# Mutating a minibinder at a strand and helix of PncC

The chemical problem at this site on nicotinamide-nucleotide amidohydrolase PncC was to satisfy two kinds of surface at once. An exposed strand offered backbone hydrogen bonds, while the neighboring helix presented acidic, polar and small nonpolar side chains. A binder had to fit both while compensating the polar groups for the water they gave up.

All structures and binding outcomes here are computational predictions, not experimental measurements.

Target sequence: MTLARDVVAAAIAKGLTITTAESCTGGMVSAAITDIAGSSAMFERGFVTYSNTAKVEMVSVSEATLDAHGAVSEEVAAQMATGAANAARADVAVSITGIAGPGGSEHKPEGRVCFGVAAGGSVQTKTVEFGPIGRAQVRQRSVEAALTLIAEAIDSL

Starting binder, 67 residues: RLELEKLLAGAILLAQKSDGRLVIFFKDGSSKVLNRVERRSKDEEYYEYEGREFSLEELKEVVRRNR

This is the structural model for those sequences.
Amino acid sequence: MTLARDVVAAAIAKGLTITTAESCTGGMVSAAITDIAGSSAMFERGFVTYSNTAKVEMVSVSEATLDAHGAVSEEVAAQMATGAANAARADVAVSITGIAGPGGSEHKPEGRVCFGVAAGGSVQTKTVEFGPIGRAQVRQRSVEAALTLIAEAIDSL
Amino acid sequence: RLELEKLLAGAILLAQKSDGRLVIFFKDGSSKVLNRVERRSKDEEYYEYEGREFSLEELKEVVRRNR
């Protein structure tokens, strides 16, 4: 086991806390983290912001940004990660917003997932085109990508 | 620097996008996009707006003070 074990161990070793803002993954990143014994030392909370209203209310995404770019965008991912980090007072936040399928959304293709990573006072964003590999696989691959991004952020701190 | 402070008045968030651009989000809900500039050193990233260049660290410092 697994990226989640490595994330938990690394965060504890550096005294860092982690949070999440999940849309298409529905809480699966948080579940992967909390599956590791001792994770309460580094993970206090996560946010499941499945609707646009939830993104605004829970993690302070601006309506202007949602209107301009849609929910599946690096701009929204950046605001989700920053909002989660602020709300949770966490050292690292990862955000996941994407299209698991079936089919596309917002005139965007199935399997496009945008990520944000807030750490060290700034945010980096990434888009992965997983393609039409099925809803379950898009969600699973997104969890792996998110954990990788968290691990990289911890390492850079 | 007055030009930097003018550019970043009301800025609350910097986001480095995967395509290399930087987005500055402002308190009033507006945003500005800066293009990345390759510098001779790889130790610091620079961004350009209207023919002027700013380091990422300069931009971060001003945004931090605005929060």
């Amino acid at each position: 086991m697994t990226l989640a074990r490595d994330v938990v161990a690394a965060a504890i070793a550096k005294g860092l806390t982690i949070t999440t803002a999940e849309s298409c993954t529905g809480g699966m990143v948080s579940a992967a983290i909390t599956d590791i014994a001792g994770s309460s030392a580094m993970f206090e909370r996560g946010f499941v912001t499945y609707s646009n209203t939830a993104k605004v209310e829970m993690v302070s995404v601006s309506e202007a940004t949602l209107d301009a770019h849609g929910a599946v965008s690096e701009e929204v991912a950046a605001q989700m990660a920053t909002g989660a980090a602020n709300a949770a007072r966490a050292d690292v936040a990862v955000s996941i917003t994407g299209i698991a399928g079936p089919g596309g959304s917002e005139h965007k293709p199935e399997g496009r997932v945008c990520f944000g990573v807030a750490a060290g006072g700034s945010v980096q964003t990434k888009t992965v085109e997983f393609g039409p590999i099925g809803r379950a696989q898009v969600r699973q691959r997104s969890v792996e990508a998110a954990l990788t991004l968290i691990a990289e952020a911890i390492d850079s701190l | 620097r007055l030009e930097l402070e003018k550019l970043l008045a009301g800025a609350i968030l910097l986001a480095q996008k995967s395509d290399g651009r930087l987005v500055i989000f402002f308190k009033d809900g507006s945003s500005k996009v800066l293009n990345r500039v390759e510098r001779r050193s790889k130790d610091e990233e620079y961004y350009e707006y209207e023919g002027r260049e700013f380091s990422l660290e300069e931009l971060k410092e001003v945004v931090r003070r605005n929060r």

In the starting model, the binder's first strand ran alongside the target strand, with the backbone of binder Gln16 bonded to target Val123 and Thr125. Binder Ser18, in the following loop, linked target Thr125 and Glu74. Binder Leu13, Lys17 and Phe25 faced the target helix. This design was the first running best.

## Trial 1: Lys17His

Lys17His was expected to hurt binding greatly. Binder Lys17, on the first strand, had lain against target Glu75 and formed a salt bridge with it, whereas the mutant could not be placed reliably on the target. Histidine is shorter and mostly neutral, so it probably could not replace that charge pair.

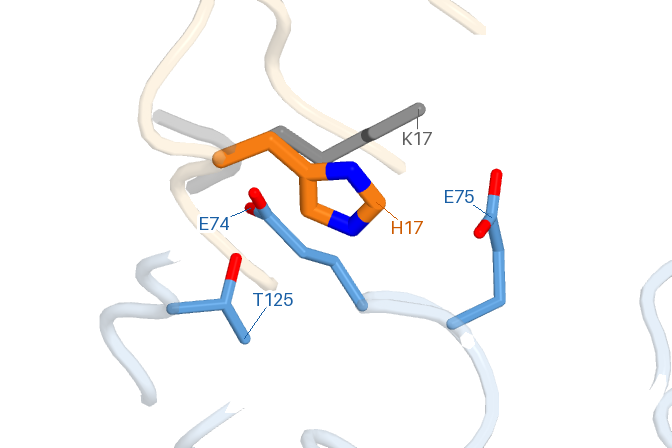
Lys17His near target Glu74, Glu75 and Thr125, with the old side chain gray, the new one orange and target residues blue. Throughout, dashed lines are the polar contacts of just the one model drawn; the text counts only contacts that most of the models share.

## Trial 2: Lys17Ala, Phe25Met and Lys60Arg

Together, Lys17Ala, Phe25Met and Lys60Arg made a far poorer predicted binder. Alanine could not keep the salt bridge to target Glu75, and methionine replaced a second-strand ring that had rested on target Glu75 and Gln79. Binder Lys60, in the second helix, had only grazed target Gly120 and Ser122. The new contacts were uncertain, and no single mutation could be blamed.

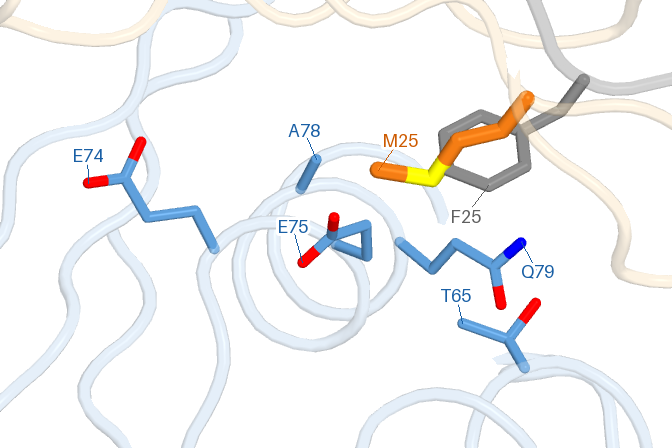
Phe25Met with target Glu75, Ala78 and Gln79.

## Trial 3: Leu13Tyr, Gln16Ala and Ser18Tyr

With Leu13Tyr, Gln16Ala and Ser18Tyr, the design was much less likely to bind, by the model. Binder Leu13 had packed against target Gln79 and Thr82, Gln16 had touched target Gln124, and Ser18 had hydrogen-bonded to target Glu74. No dependable complex emerged. The tyrosines may have crowded both ends of the paired segment.

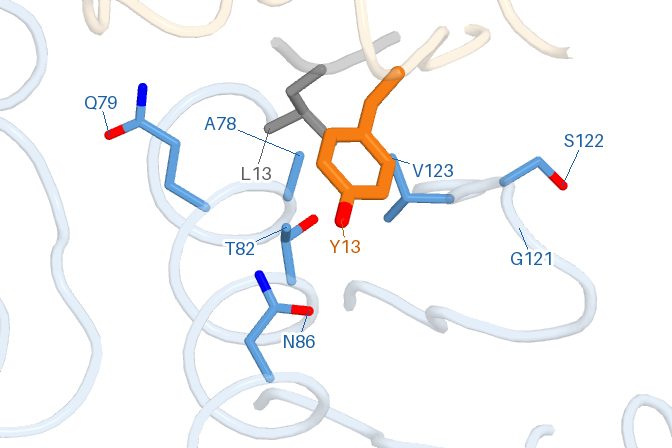
Leu13Tyr with target Ala78, Gln79, Thr82 and Val123.

## Trial 4: Ala15Pro, Lys17Glu and Arg67Lys

The combination of Ala15Pro, Lys17Glu and Arg67Lys was expected to hurt severely. Binder Ala15 had lightly touched target Ala78 and Val123, and the terminal Arg67 had brushed target Gly121. The mutant's placement was uncertain, but proline could have distorted the first strand, and glutamate could have been repelled by target Glu75.

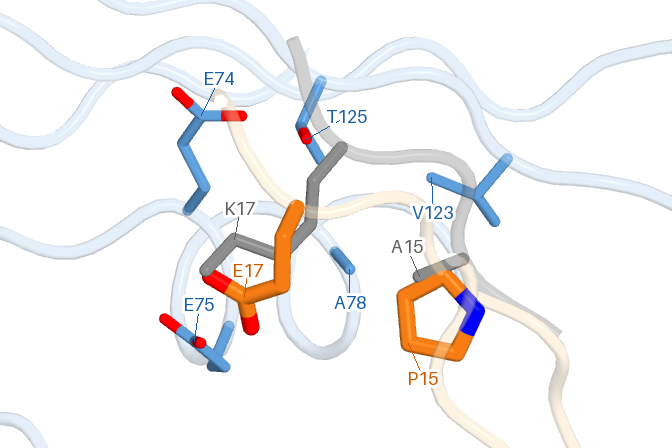
Lys17Glu and Ala15Pro, overlaid on the earlier design's pose, with target Glu75, Ala78 and Val123.

## Trial 5: Ala15Ile

Ala15Ile alone gave a much poorer predicted binder. The binder's alanine had sat close to both Ala78 on the target helix and Val123 on the target strand. With isoleucine, the model found no convincing arrangement, suggesting that this light contact did not mean there was room for a branched side chain.

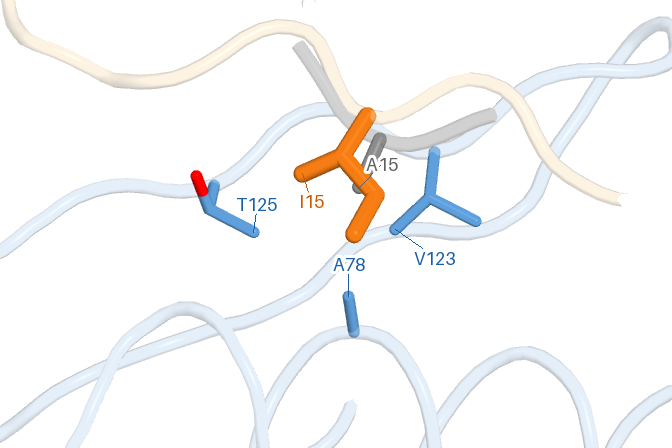
Ala15Ile with target Ala78, Val123 and Thr125.

## Trial 6: Ser18Tyr

By the model, Ser18Tyr made binding far less likely. Binder Ser18 had hydrogen-bonded to target Glu74 through both side chain and backbone, and had paired with the backbone of target Thr125. The mutant's contacts could not be trusted. Tyrosine carries its hydroxyl at the far end of a large ring, probably too distant to reproduce serine's compact network.

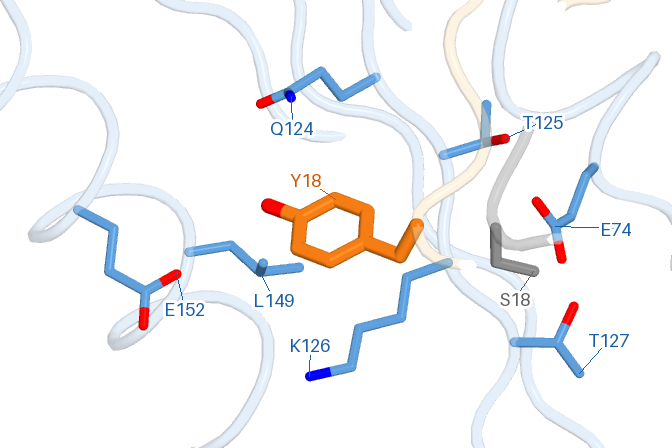
Ser18Tyr with target Glu74, Thr125, Lys126 and Thr127.

## Trial 7: Ala15Phe, Ser18Arg and Lys60Ser

Ala15Phe, Ser18Arg and Lys60Ser were jointly expected to hurt a great deal. They added bulk near target Ala78, removed the hydroxyl bonded to target Glu74 and shortened the side chain near target Gly120. Arginine can pair with glutamate in principle, but no reliable structure showed it doing so here.

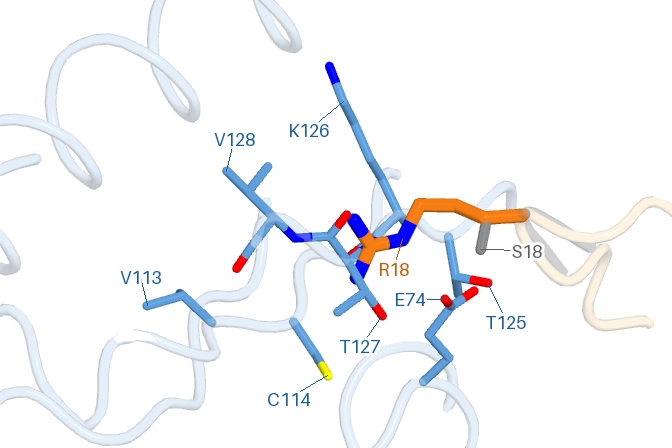
Ser18Arg, overlaid on the earlier design's pose, with target Glu74, Thr125 and Thr127.

## Trial 8: Lys60Pro

Lys60Pro produced a far poorer predicted binder. Binder Lys60 had only skimmed target Gly120 and Ser122, yet the mutant had no well-defined position on the target. Proline lacks the backbone hydrogen that a helix needs, so damage to the binder's second helix may have added to the loss of lysine.

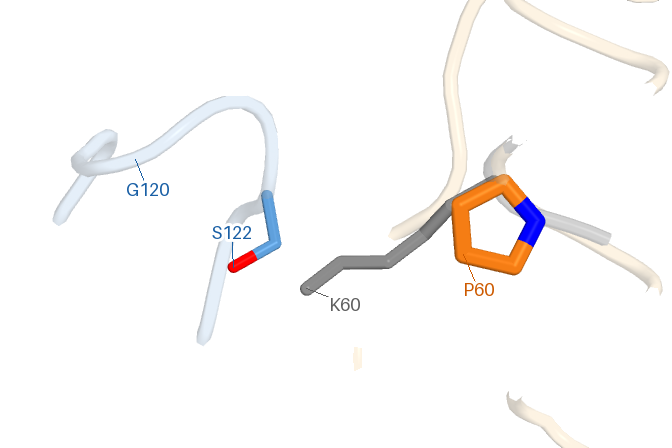
Lys60Pro with target Gly120 and Ser122.

## Trial 9: Lys60Asp

Lys60Asp was expected to hurt, though less than proline had. The light contacts with target Gly120 and Ser122 again gave way to an uncertain complex. A short, negative side chain may have suited the target loop's backbone oxygens less well than a long, positive one, and aspartate is also a weaker helix former.

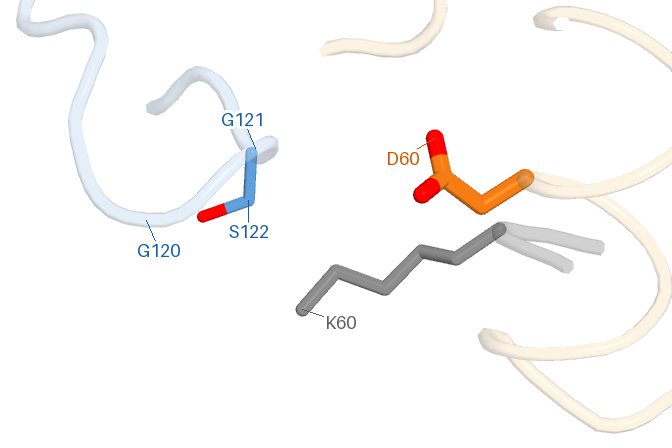
Lys60Asp with target Gly120, Gly121 and Ser122.

## Trial 10: Gln16Tyr, Ser18Arg and Arg67Leu

The design carrying Gln16Tyr, Ser18Arg and Arg67Leu was much less likely to bind, by the model. Binder Gln16 and Ser18 had both bonded to target Thr125, while Arg67 had been peripheral. No credible pose remained. Losing serine's bond to target Glu74 was a plausible cause, although it was not isolated here.

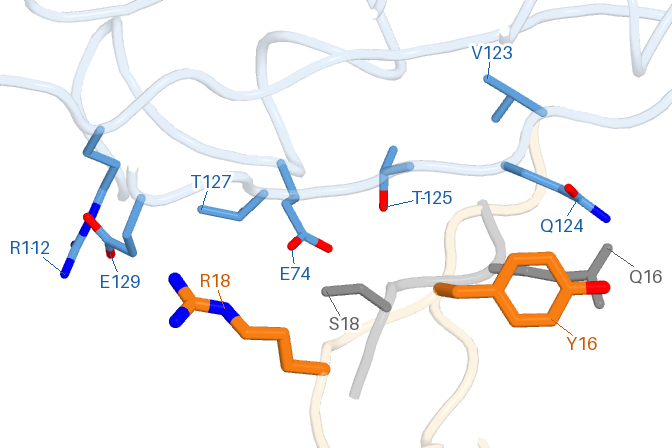
Gln16Tyr and Ser18Arg with target Glu74, Val123, Gln124 and Thr125.

## Trial 11: Ala15Leu, Lys17Arg and Arg67Lys

Ala15Leu, Lys17Arg and Arg67Lys yielded a much poorer predicted binder. Positive charge was retained at the positions that had faced target Glu75 and Gly121, but the complex was still poorly defined. Leucine may have crowded target Ala78 and Val123, though arginine's different shape could also have mattered.

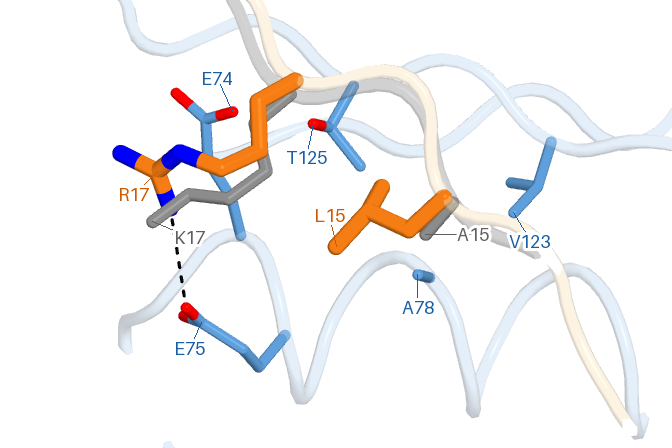
Ala15Leu and Lys17Arg with target Glu75, Ala78 and Val123.

## Trial 12: Leu13Gln, Ser18Glu and Lys60Glu

Leu13Gln, Ser18Glu and Lys60Glu were expected to hurt heavily as a set. The nonpolar side chain against target Gln79 and Thr82 became polar, and acids replaced the residues near target Glu74 and Gly120. Repulsion from Glu74 was possible, but there was no trustworthy pose to inspect. The starting design remained the running best.

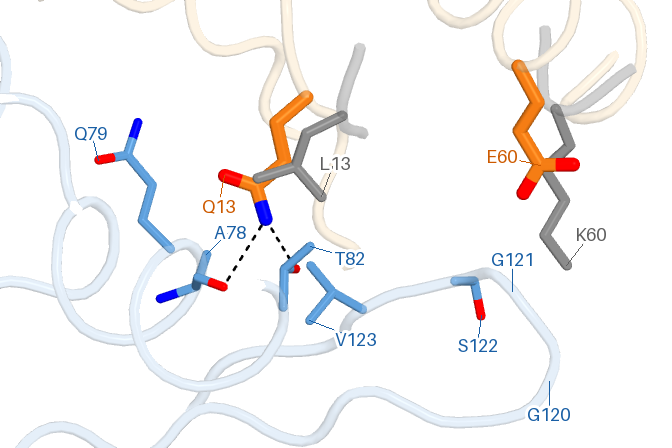
Leu13Gln and Lys60Glu with target Gln79, Thr82, Gly120 and Ser122.

## Trial 13: Gln16Ile

Gln16Ile was expected to help, and it was carried into the running best. Binder Ile16 kept the backbone hydrogen bonds to target Val123 and Thr125 and the packing against target Gln124. Elsewhere, binder Lys60 gained contact with target Gly121. Because the contacts at position 16 were unchanged, the benefit may have come from isoleucine's preference for strand geometry, which could steady the backbone for pairing.

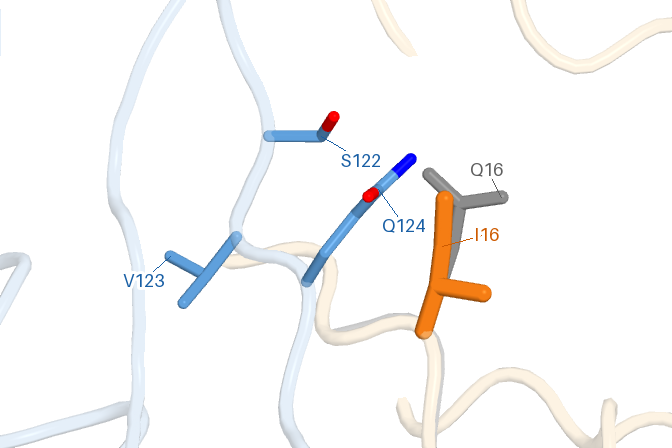
Gln16Ile with target Ser122, Val123 and Gln124.

## Trial 14: Leu13Ile

Adding Leu13Ile gave a better predicted binder, which became the running best. In the Gln16Ile design, binder Leu13 had packed against target Ala78, Gln79, Thr82 and Val123. Isoleucine kept only Gln79 and Thr82, and binder Lys17 lost its packing against target Glu75, though not the salt bridge. These reduced contacts did not explain the gain. A nonpolar residue that also favors strands may have suited the binder's own structure.

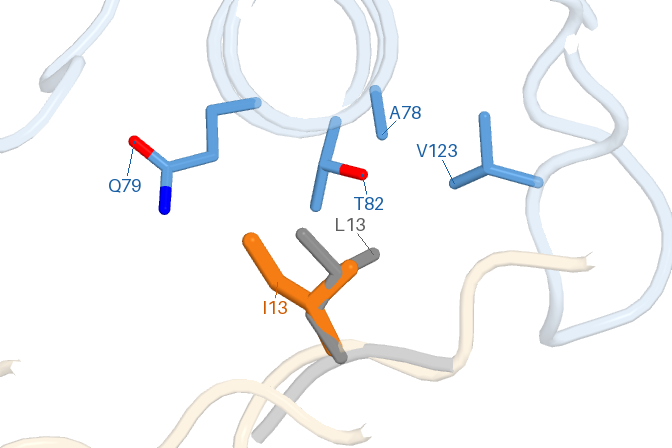
Leu13Ile with target Ala78, Gln79, Thr82 and Val123.

## Trial 15: Leu56Phe

Leu56Phe left the design about as likely to bind, by the model, and was not kept. Binder Leu56, in the second helix, had scarcely reached target Ser122, whereas phenylalanine packed against it. Laying a ring on this small polar residue apparently brought little net benefit.

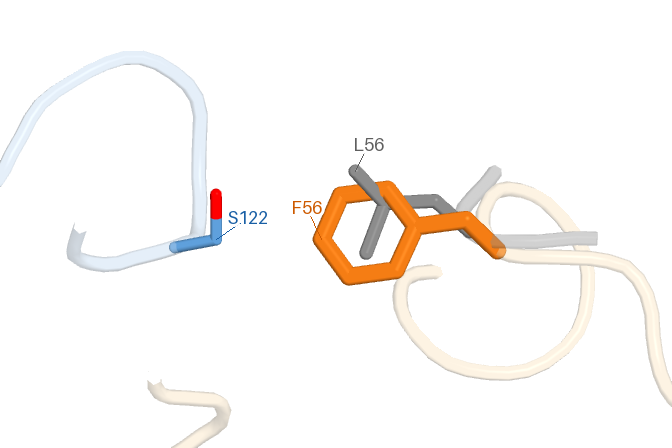
Leu56Phe with target Ser122.

## Trial 16: Ile13Asn

Ile13Asn made a far poorer predicted binder than the running best. Binder Asn13 still touched target Thr82 and gained a hydrogen bond to it, but lost isoleucine's contact with target Gln79. The new bond probably did not repay the lost nonpolar packing and the cost of taking an amide out of water.

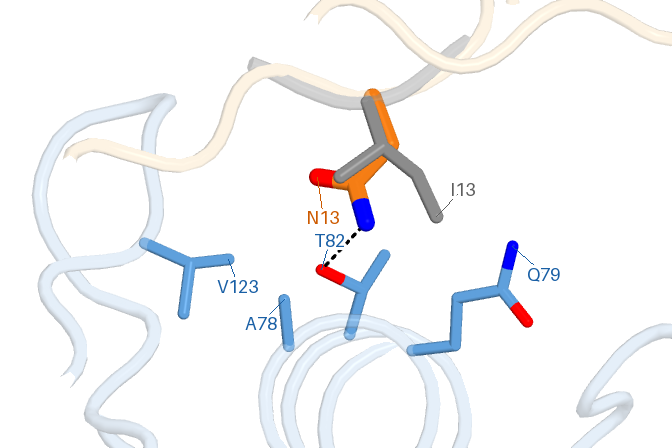
Ile13Asn with target Ala78, Gln79, Thr82 and Val123.

## Trial 17: Ala15Met

Ala15Met was expected to hurt, and it was not retained. Where the binder's alanine had just grazed target Ala78 and Val123, methionine pressed against target Glu74, Glu75, Ala78 and Thr125. Meanwhile, binder Phe25 lost its contact with target Gln79. The larger side chain may have wedged the surfaces apart, consistent with the other bulky replacements at this position.

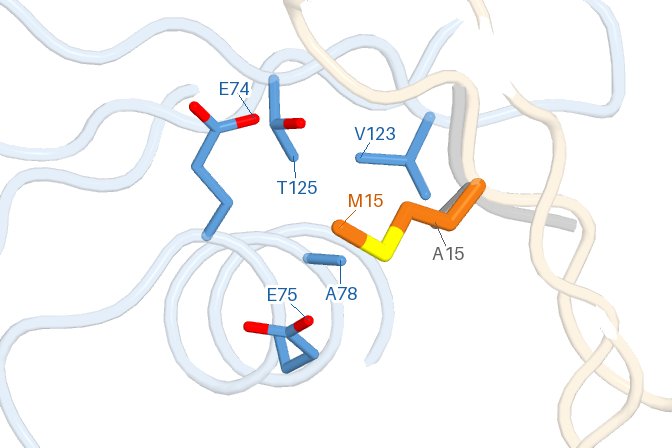
Ala15Met with target Glu74, Glu75, Ala78 and Thr125.

## Trial 18: Ile13Asp

With Ile13Asp, the model made binding far less likely. Isoleucine's packing against target Gln79 and Thr82 shrank to a faint touch on Thr82. Binder Ala15 and Phe25 gained contacts with target Val123 and Ala78, respectively, but binder Leu14 lost a backbone hydrogen bond to Val123. A charge at this packing position seemed to loosen the adjacent strand pairing.

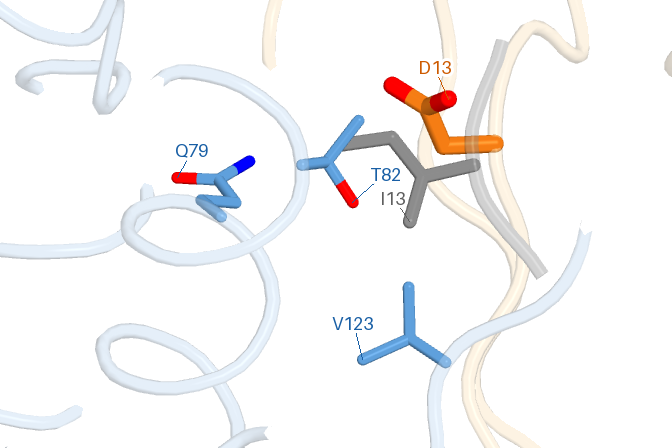
Ile13Asp with target Gln79, Thr82 and Val123.

## Trial 19: Phe26Tyr, Leu59Met and Arg65Ala

Phe26Tyr, Leu59Met and Arg65Ala together gave a better predicted binder, and all were kept. Binder position 26 lay on the second strand, and positions 59 and 65 in the second helix. None touched the target consistently before or after, so contacts offered no explanation. An effect on the binder's fold was possible, but no single mutation could be credited.

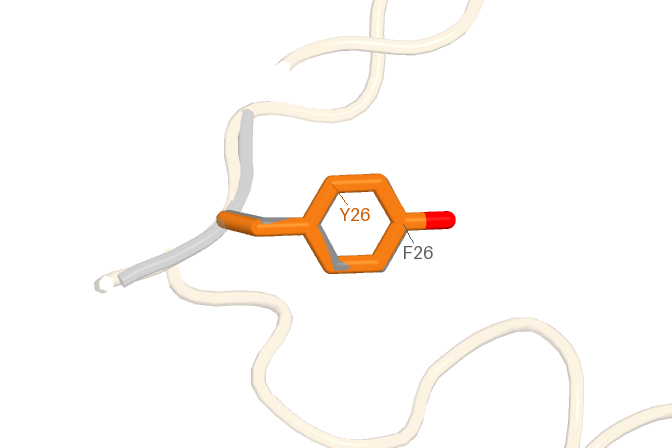
Phe26Tyr, with no target residue near enough to be drawn.

## The final design

The overall best carried Leu13Ile, Gln16Ile, Phe26Tyr, Leu59Met and Arg65Ala. It was a far better predicted binder than the start, and its interface was modeled with confidence.

Final sequence: RLELEKLLAGAIILAIKSDGRLVIFYKDGSSKVLNRVERRSKDEEYYEYEGREFSLEEMKEVVRANR

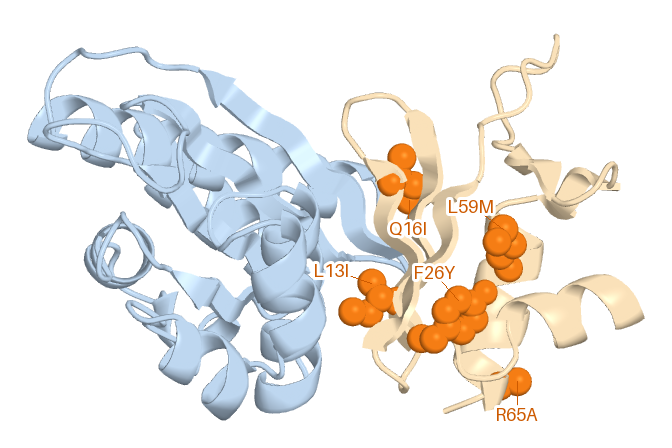
The whole final complex, with the target pale blue, the binder pale orange and side chains that differ from the start as orange spheres.

## What this target wants from a binder

The predictions favored a binder strand that paired with the target strand, through the backbones of binder Leu14, Ile16 and Ser18 and target Val123 and Thr125. Strand-forming isoleucine was preferred at binder positions 13 and 16, with position 13 supplying nonpolar packing against target Gln79 and Thr82. Between them, position 15 did best as a small alanine.

Toward the acidic target helix, the favored design kept the compact hydroxyl of Ser18 for target Glu74 and the positive charge of Lys17 for target Glu75. Binder Phe25 covered target Glu75 and Gln79, although it was never varied alone. Binder Lys60 lay against the target loop at Gly120 and Gly121 and hydrogen-bonded to the Gly120 backbone.

The predictions disfavored polar or charged side chains at binder position 13, bulk at 15 or 18, loss of charge at 17, and proline or aspartate at 60. Extra contacts alone did not improve predicted binding, and designs fared best when the strand pairing and the polar bonds beside it stayed intact.